# Antibody substitutions against a Clostridium DUF5780 protein

How can an antibody grip a loop that offers few side chains to hold? This site on a DUF5780 domain-containing protein from Clostridium includes a stretch rich in glycine and small hydrophobic residues, flanked by aromatic and charged groups. A binder has to accommodate nonpolar surface, polar backbone and charge within a small area.

Target sequence: MVIPDYFEVNDEARVIVKNNTDKVVKKFTIGILMYDENGYPIKSGVLAGGSHLFNGKSDSANIQAGQTFGYDRAWNIYTDYGTVKQIIACVKTVEYYDGSKWSNDYYTYWEKEHLKNPLK

Starting antibody Fv: VH: EVQLQQSGAELVRPGALVKLSCKASGFNIDVYIIHWVKQRPEQGLEWIGWIDPFDGETIYDPRFRGKASITADTSSNTAYLQLSSLTSEDAAVYYCATGDADNEGHNLYWGQGTTLTVSA VL: DIQMTQSPSSLFASLGGKVTITCKASQDINKHLAWFQHKPGKGPRLLIHYASRLQPGIPSRFSGSGSGRDYSFSISNLEPEDIATYYCLQSNNGNTFGGGTKLEIK

In silico complex, binder last:
Amino acid sequence: MVIPDYFEVNDEARVIVKNNTDKVVKKFTIGILMYDENGYPIKSGVLAGGSHLFNGKSDSANIQAGQTFGYDRAWNIYTDYGTVKQIIACVKTVEYYDGSKWSNDYYTYWEKEHLKNPLK
Amino acid sequence: EVQLQQSGAELVRPGALVKLSCKASGFNIDVYIIHWVKQRPEQGLEWIGWIDPFDGETIYDPRFRGKASITADTSSNTAYLQLSSLTSEDAAVYYCATGDADNEGHNLYWGQGTTLTVSA
Amino acid sequence: DIQMTQSPSSLFASLGGKVTITCKASQDINKHLAWFQHKPGKGPRLLIHYASRLQPGIPSRFSGSGSGRDYSFSISNLEPEDIATYYCLQSNNGNTFGGGTKLEIK
Repeated sequence: MVIPDYFEVNDEARVIVKNNTDKVVKKFTIGILMYDENGYPIKSGVLAGGSHLFNGKSDSANIQAGQTFGYDRAWNIYTDYGTVKQIIACVKTVEYYDGSKWSNDYYTYWEKEHLKNPLK
Repeated sequence: EVQLQQSGAELVRPGALVKLSCKASGFNIDVYIIHWVKQRPEQGLEWIGWIDPFDGETIYDPRFRGKASITADTSSNTAYLQLSSLTSEDAAVYYCATGDADNEGHNLYWGQGTTLTVSA
Repeated sequence: DIQMTQSPSSLFASLGGKVTITCKASQDINKHLAWFQHKPGKGPRLLIHYASRLQPGIPSRFSGSGSGRDYSFSISNLEPEDIATYYCLQSNNGNTFGGGTKLEIK
């Protein structure tokens, strides 16, 4: 589960995740889509056109079974092309300390669905 | 992982038309702006244009209008560069590129390049 | 159509020294300017975006500044790894690369 949050100071993003498994999470990746005050996508990137997607990574999460992670940290999202007012997020991949890996089969659907719709 | 796999080298005659491809893996191109860049020996890099596969919008450098046509097929996760009325000035290495961002900054991803040779 | 004039086209400099490279746009590009390092056999490496924002992980000896049409890029405390070709890129309206600057260190 992801509870996205956004702080406008320094274009930082906070995402809250819960480990609903019986394994210890070592790493995860998460897709973040960014939106302006009117719900239109904000692009990030240095090339003209930019990108709608920000890829959050945590390489040393150490999330115990049932633990919630992310309250004490934020990511700079480095947008050059607008003021981010809201984000949505979806976990993409997880790696556990036992070496097993998980990929979110829903992720591609989530990505396509939210590109077509204004932010709710 | 984000990867761009380009089609193989092309040998074509002056006046011909060629269509180069750039297949994405590890991401859905709907979320990414795909760029095409020309590199000739001793002349550095020239940006050709980009496509937003989400809505099909394209932007071209004026020097490539009438020369280049960029398309995308989101169902095959592939972008294309078509070059028409080929001359020796079109012989170059052509790259597709895209970018996103993560908490370590902006990322640029480059295809391996496609060499185009134009000879009689 | 935005033209980018990058100067100089080549440089020789000493280890530990400082170099400055400039790019001038044909029109206001509103700080949508990036600086790239390009080495043979590798893709271009982003150093600076939005004229002056250092990419995370890039040493602070790289810097950029400018606004409007006039932008500059500097490398201080030059190291052997800085041997490369450097490009500016405007992204305000389309993308336009500067002509490049080849840096040699002796």

All structures and binding outcomes here are computational predictions, and none has been measured. Numbering runs sequentially along each chain and follows no antibody scheme. Each variant is compared with the baseline, the best design up to that point.

## Heavy-chain Asn103 to Pro

Q: What does proline do at this CDR-H3 position?

A: The variant ranks lower, and the baseline stays. Heavy-chain Asn103 hydrogen-bonds to the backbone of target Lys57 and rests against target Lys57 and Trp75. Proline keeps only the Trp75 contact. It has no hydrogen-bond donor and restricts the loop's shape, either of which may explain the loss.

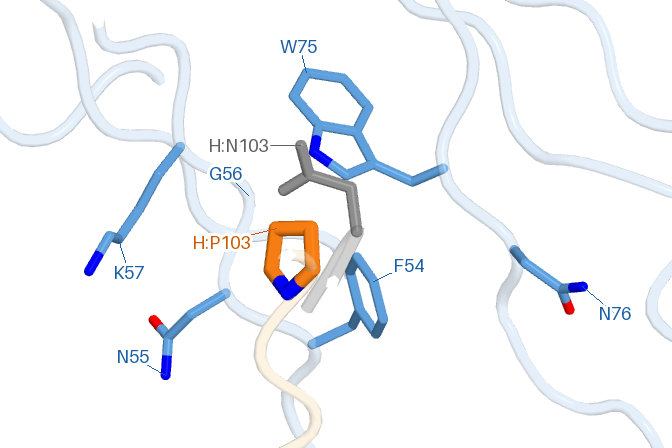
Heavy-chain Asn103 to Pro near target Lys57 and Trp75, with the old side chain gray, the new one orange and target residues blue. Only one of the repeated predictions is pictured each time, with dashes for its possible hydrogen bonds; the text follows the consensus of the predictions, so the two can differ.

## Heavy-chain Asp100 to Gly; light-chain His32 to Asn and Leu89 to Phe

Q: How do these substitutions fare together?

A: They are strongly disfavored by the calculation and are dropped. Heavy-chain Gly100 lacks the side chain that hydrogen-bonded to target Asn55, and light-chain Asn32 only grazes target Tyr81, where histidine made firm contact. Light-chain Phe89 fits more closely against target Leu47, apparently without compensating. No single substitution can be assigned the blame.

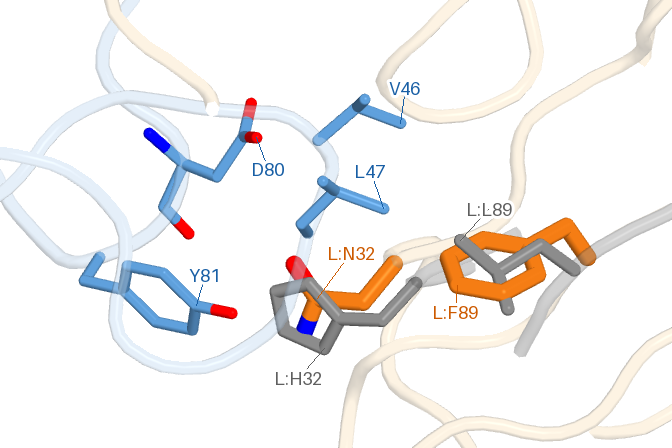
Light-chain His32 to Asn and Leu89 to Phe, with target Val46, Leu47, Asp80 and Tyr81.

## Light-chain Arg53 to Lys

Q: What happens when one positive side chain replaces another?

A: The swap is predicted to be neutral, so arginine remains. Both residues form a salt bridge with target Asp80, while only arginine also hydrogen-bonds to the backbone of target Thr79. That extra bond seems to matter little.

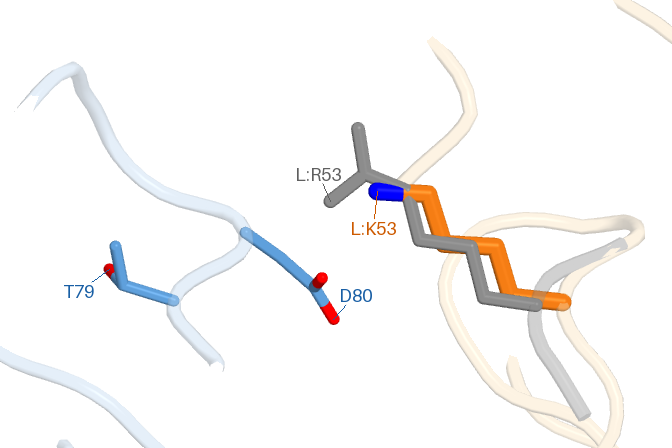
Light-chain Arg53 to Lys beside target Thr79 and Asp80.

## Heavy-chain Gly26 to Leu, Asp30 to Leu and Gly99 to Lys

Q: What is the effect of larger side chains in CDR-H1 and CDR-H3?

A: This variant ranks far lower and is set aside. The original residues make little or no target contact, with heavy-chain Gly99 just brushing target Ser51. The variant cannot be placed reliably on the target, so contacts offer no explanation. A poorly accommodated lysine or a distorted loop is possible, but neither is established.

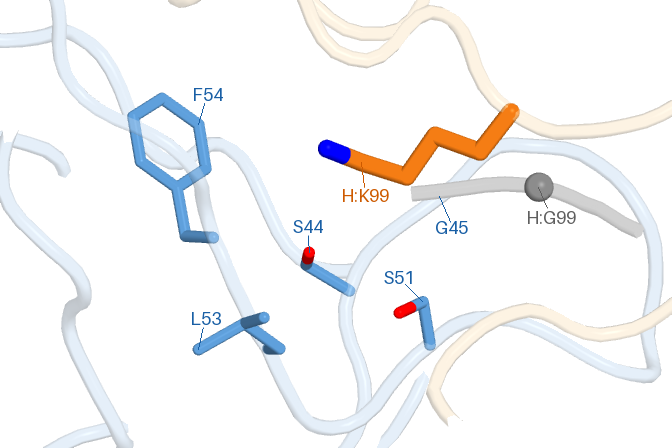
Heavy-chain Gly99 to Lys, with target Ser44, Gly45, Ser51 and Phe54.

## Heavy-chain Asp52 to Thr and Gly99 to Tyr; light-chain His32 to Ser

Q: Where does this combination rank?

A: It ranks lower, leaving the baseline unchanged. The antibody adopts a different pose, in which heavy-chain Tyr99 meets target Tyr78. Light-chain Ser32 hydrogen-bonds to target Asp80, replacing the histidine's contact with target Tyr81. Heavy-chain position 52 has no consistent partner before or after. Because the whole pose shifts, the new contacts say little about individual substitutions.

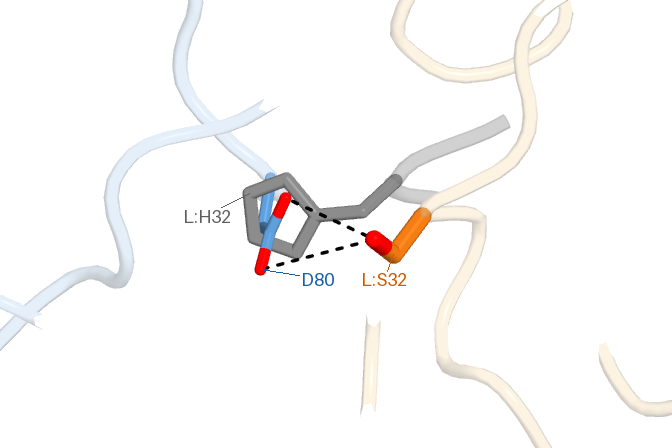
Light-chain His32 to Ser near target Asp80, with the old binder superimposed on the new pose.

## Light-chain His32 to Trp

Q: How does a larger ring perform in CDR-L1?

A: Tryptophan is expected to reduce affinity and is not kept. It lies against target Asp80 instead of target Tyr81, and light-chain His49 loses its hydrogen bond to that aspartate. Every replacement tried at light-chain position 32 weakens the Tyr81 contact, suggesting that histidine fits this spot well, although only tryptophan is tested alone.

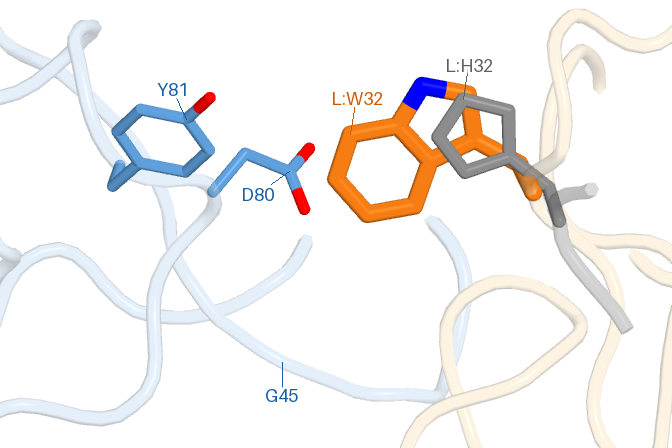
Light-chain His32 to Trp, with target Asp80 and Tyr81.

## Heavy-chain Asn28 to Glu

Q: What does a negative charge do here in CDR-H1?

A: The ranking is essentially unchanged, and asparagine stays. Heavy-chain Asn28 only skims the target helix, whereas glutamate forms a salt bridge with target Lys112. Heavy-chain Glu57 also pairs with target Lys116, but contacts with target Tyr78 and Thr79 are lost. These changes may cancel, and salt bridges exposed to water often contribute little.

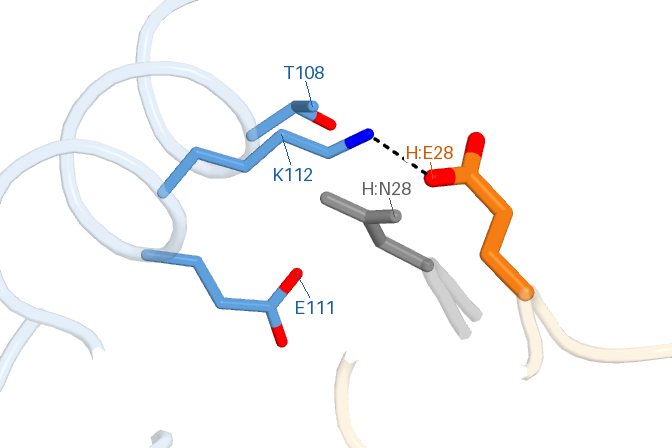
Heavy-chain Asn28 to Glu beside target Thr108, Glu111 and Lys112.

## Heavy-chain His35 to Glu, Asp102 to Phe and His106 to Ser

Q: What follows from replacing this set of polar residues?

A: The combination is predicted to be strongly deleterious and is discarded. In the baseline, heavy-chain His35 contacts target Leu47 and the Ala48 backbone, heavy-chain Asp102 forms a salt bridge with target Lys57, and heavy-chain His106 touches target Gly45 and Tyr78. The variant yields no trustworthy complex. Disturbing several anchors at once is a plausible cause, but their contributions cannot be separated.

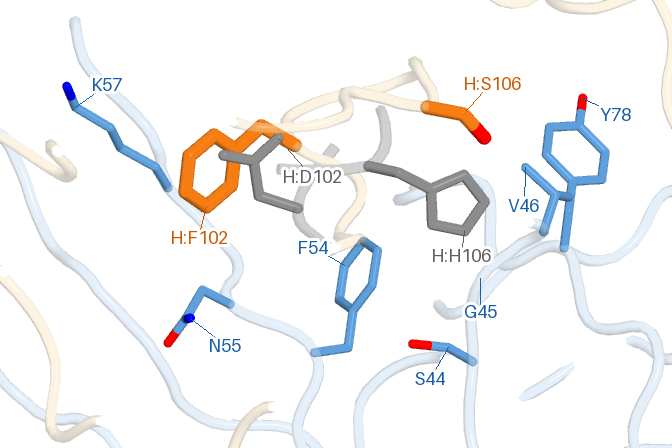
Heavy-chain Asp102 to Phe and His106 to Ser, with target Gly45, Asn55, Lys57 and Tyr78.

## Heavy-chain Gly99 to Glu

Q: How does glutamate fare at the base of CDR-H3?

A: It is expected to enhance affinity, and this variant becomes the baseline. Glycine scarcely reaches the target. Glutamate lies against target Gly45, Leu47 and Gly50 and hydrogen-bonds to the backbone of target Val46 and Leu47.

A carboxylate can accept hydrogen bonds from a loop's backbone NH groups, so it needs no positive side chain as a partner. This probably matters more than bulk alone, since the lysine and tyrosine variants rank lower, though both carry other substitutions.

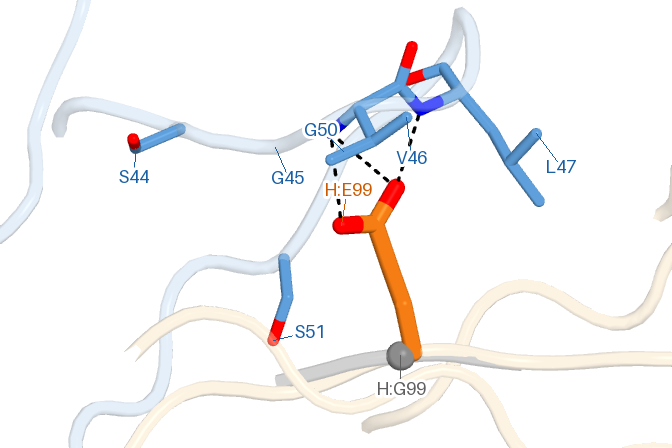
Heavy-chain Gly99 to Glu, with target Gly45, Val46, Leu47 and Gly50.

## Heavy-chain Glu99 to Asp, Ala101 to Ile and His106 to Phe

Q: What is the net effect of these CDR-H3 substitutions?

A: The calculation shows no clear preference, so the baseline stands. Heavy-chain Asp99 keeps the backbone hydrogen bonds, but its shorter side chain loses contact with target Gly45 and Gly50. Heavy-chain Ile101 reproduces alanine's contacts with target Phe54 and Asn55. Heavy-chain Phe106 adds target Ser44 and Tyr78 to the Gly45 and Val46 that histidine touches. Gains and losses may balance.

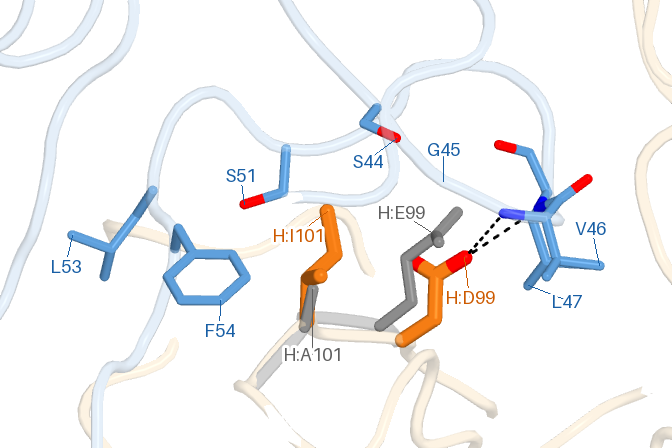
Heavy-chain Glu99 to Asp and Ala101 to Ile, with target Gly45, Val46, Leu47 and Phe54.

## Heavy-chain His106 to Phe

Q: What does this substitution do by itself?

A: Phenylalanine is predicted to be beneficial and joins heavy-chain Glu99 in the baseline. It retains histidine's contacts with target Gly45 and Val46 and also reaches target Tyr78. A larger, nonpolar ring probably suits this valine and tyrosine surface better. The result suggests that the other substitutions in the previous variant together offset this gain.

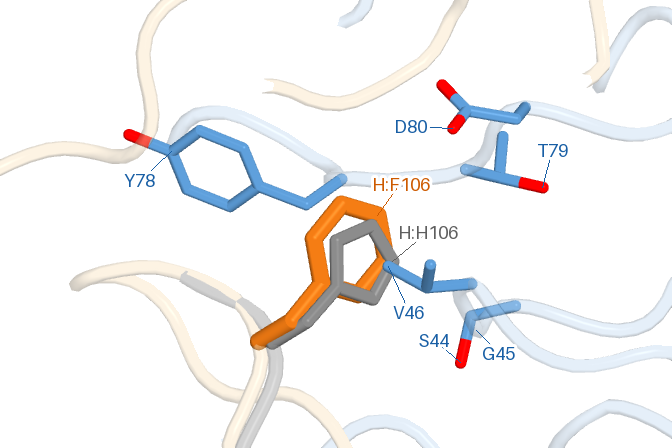
Heavy-chain His106 to Phe, with target Gly45, Val46 and Tyr78.

## Heavy-chain His35 to Lys and Gly105 to Phe; light-chain Ser91 to Thr

Q: How does the interface respond to this group?

A: The group is expected to hurt greatly and is not carried forward. In the baseline, heavy-chain His35 rests on target Leu47, and heavy-chain Gly105 lightly touches target Tyr78. Light-chain Ser91 hydrogen-bonds to target Tyr81 and the Val46 backbone. No dependable pose emerges, so crowding is only a guess. Both variants that replace heavy-chain His35 rank far lower, but neither isolates it.

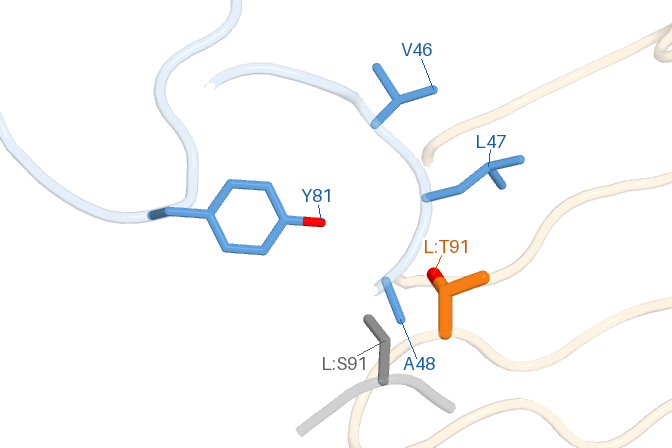
Light-chain Ser91 to Thr, with target Val46, Leu47, Ala48 and Tyr81.

## Light-chain Asn95 to Thr

Q: What comes of exchanging an amide for a hydroxyl in CDR-L3?

A: The variant ranks far lower, so asparagine is retained. Light-chain Asn95 nestles against target Leu47 and Ala48 and hydrogen-bonds to the Ala48 backbone. Threonine makes only glancing contact with Ala48, probably because it is shorter and branched. Heavy-chain His35 gains a bond to that backbone, but this appears not to compensate.

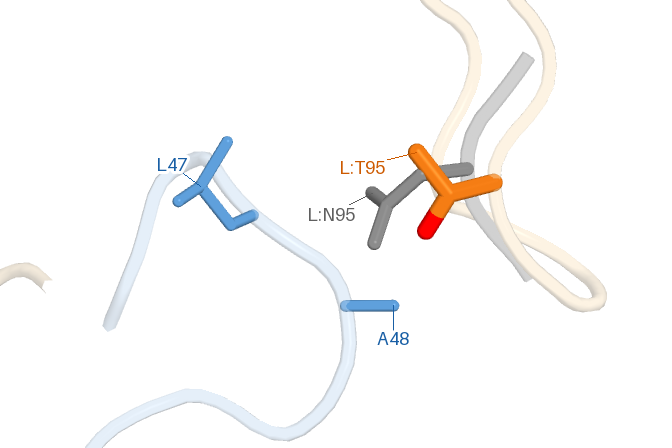
Light-chain Asn95 to Thr beside target Leu47 and Ala48.

## Heavy-chain Ile33 to Leu

Q: What does moving a side-chain branch do?

A: The effect is predicted to be neutral, and the baseline keeps isoleucine. Leucine settles against target Gly49, which isoleucine only brushes in this baseline. Elsewhere, contacts with target Val46 are gained, while some with target Phe54 and Asn55 are lost. The rearrangement seems to be an even trade.

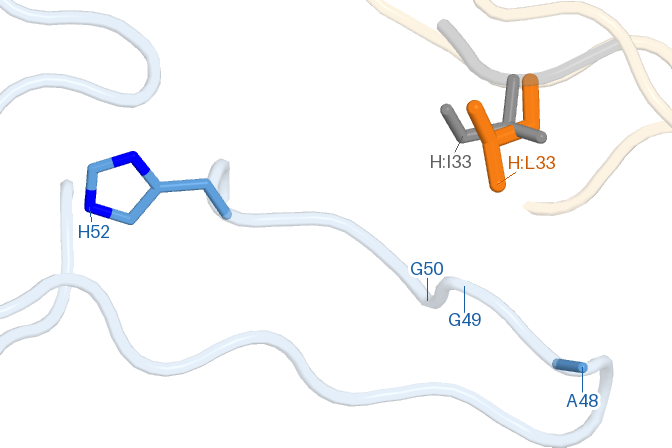
Heavy-chain Ile33 to Leu near target Ala48, Gly49 and Gly50.

## Heavy-chain Asp30 to Arg, Ile33 to Leu and Ala101 to Ile

Q: How does a charge reversal combine with these aliphatic substitutions?

A: The calculation favors this variant, and all three substitutions enter the baseline. Heavy-chain Arg30 forms a salt bridge with target Glu111, replacing the aspartate's bridge to target Lys112. Heavy-chain Leu33 again meets target Gly49. Heavy-chain Ile101 preserves its backbone hydrogen bonding to target Asn55 and its contact with target Phe54, while extending to target Ser44, Ser51 and Tyr78.

Fuller packing may contribute, but heavy-chain Ile101 lacked these extra contacts in its earlier combination. Leucine alone was neutral, and arginine is never tested alone, so the credit belongs to the set.

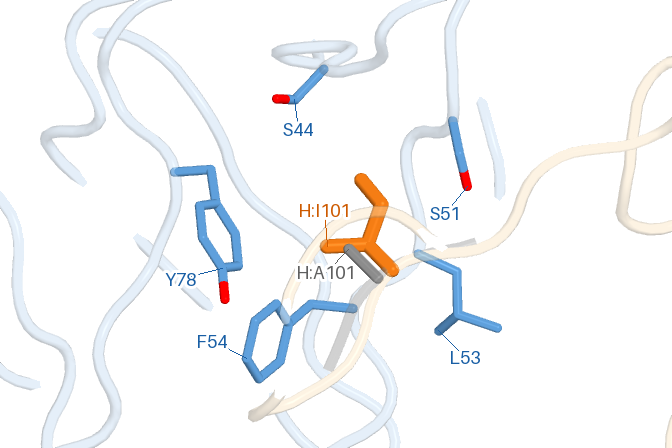
Heavy-chain Ala101 to Ile, with target Ser44, Ser51, Phe54 and Tyr78.

## The resulting design

The best design carries heavy-chain Arg30, Leu33, Glu99, Ile101 and Phe106, with the light chain unchanged. It ranks far higher than the starting antibody, and its interface is predicted with confidence.

Final sequence: VH: EVQLQQSGAELVRPGALVKLSCKASGFNIRVYLIHWVKQRPEQGLEWIGWIDPFDGETIYDPRFRGKASITADTSSNTAYLQLSSLTSEDAAVYYCATEDIDNEGFNLYWGQGTTLTVSA VL: DIQMTQSPSSLFASLGGKVTITCKASQDINKHLAWFQHKPGKGPRLLIHYASRLQPGIPSRFSGSGSGRDYSFSISNLEPEDIATYYCLQSNNGNTFGGGTKLEIK

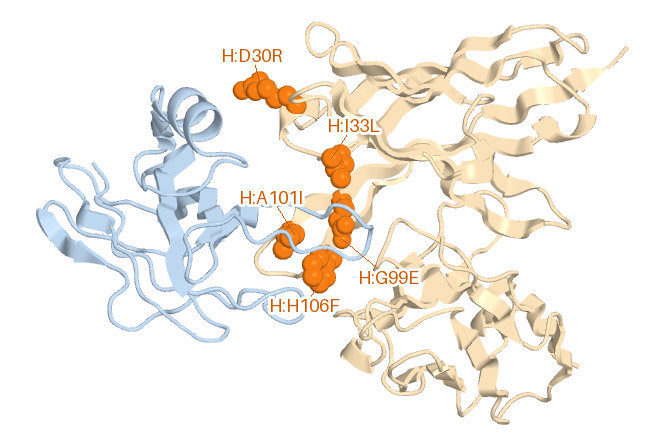
The final complex, with the target pale blue, the binder pale orange and side chains that differ from the start as orange spheres.

## What this target wants from a binder

The predictions favor polar groups that reach the backbone of the target's Val46 to Ala48 loop. Heavy-chain Glu99 and light-chain Asn95 have the clearest support, with light-chain Ser91 bonding alongside them. They also favor nonpolar packing near target Val46, Phe54 and Tyr78, supplied by heavy-chain Phe106 and, less certainly, heavy-chain Ile101.

Around this core, the modelled interface holds target Lys57 with heavy-chain Asp102 and Asn103, and target Tyr81 with light-chain His32. Either arginine or lysine at light-chain position 53 can pair with target Asp80. Additional salt bridges at the edge do not necessarily improve the ranking.

The calculation disfavors threonine at light-chain position 95, proline at heavy-chain position 103 and tryptophan at light-chain position 32. Combinations that replace heavy-chain His35, or put lysine or tyrosine at heavy-chain position 99, are also best avoided, although the responsible substitution in each remains uncertain.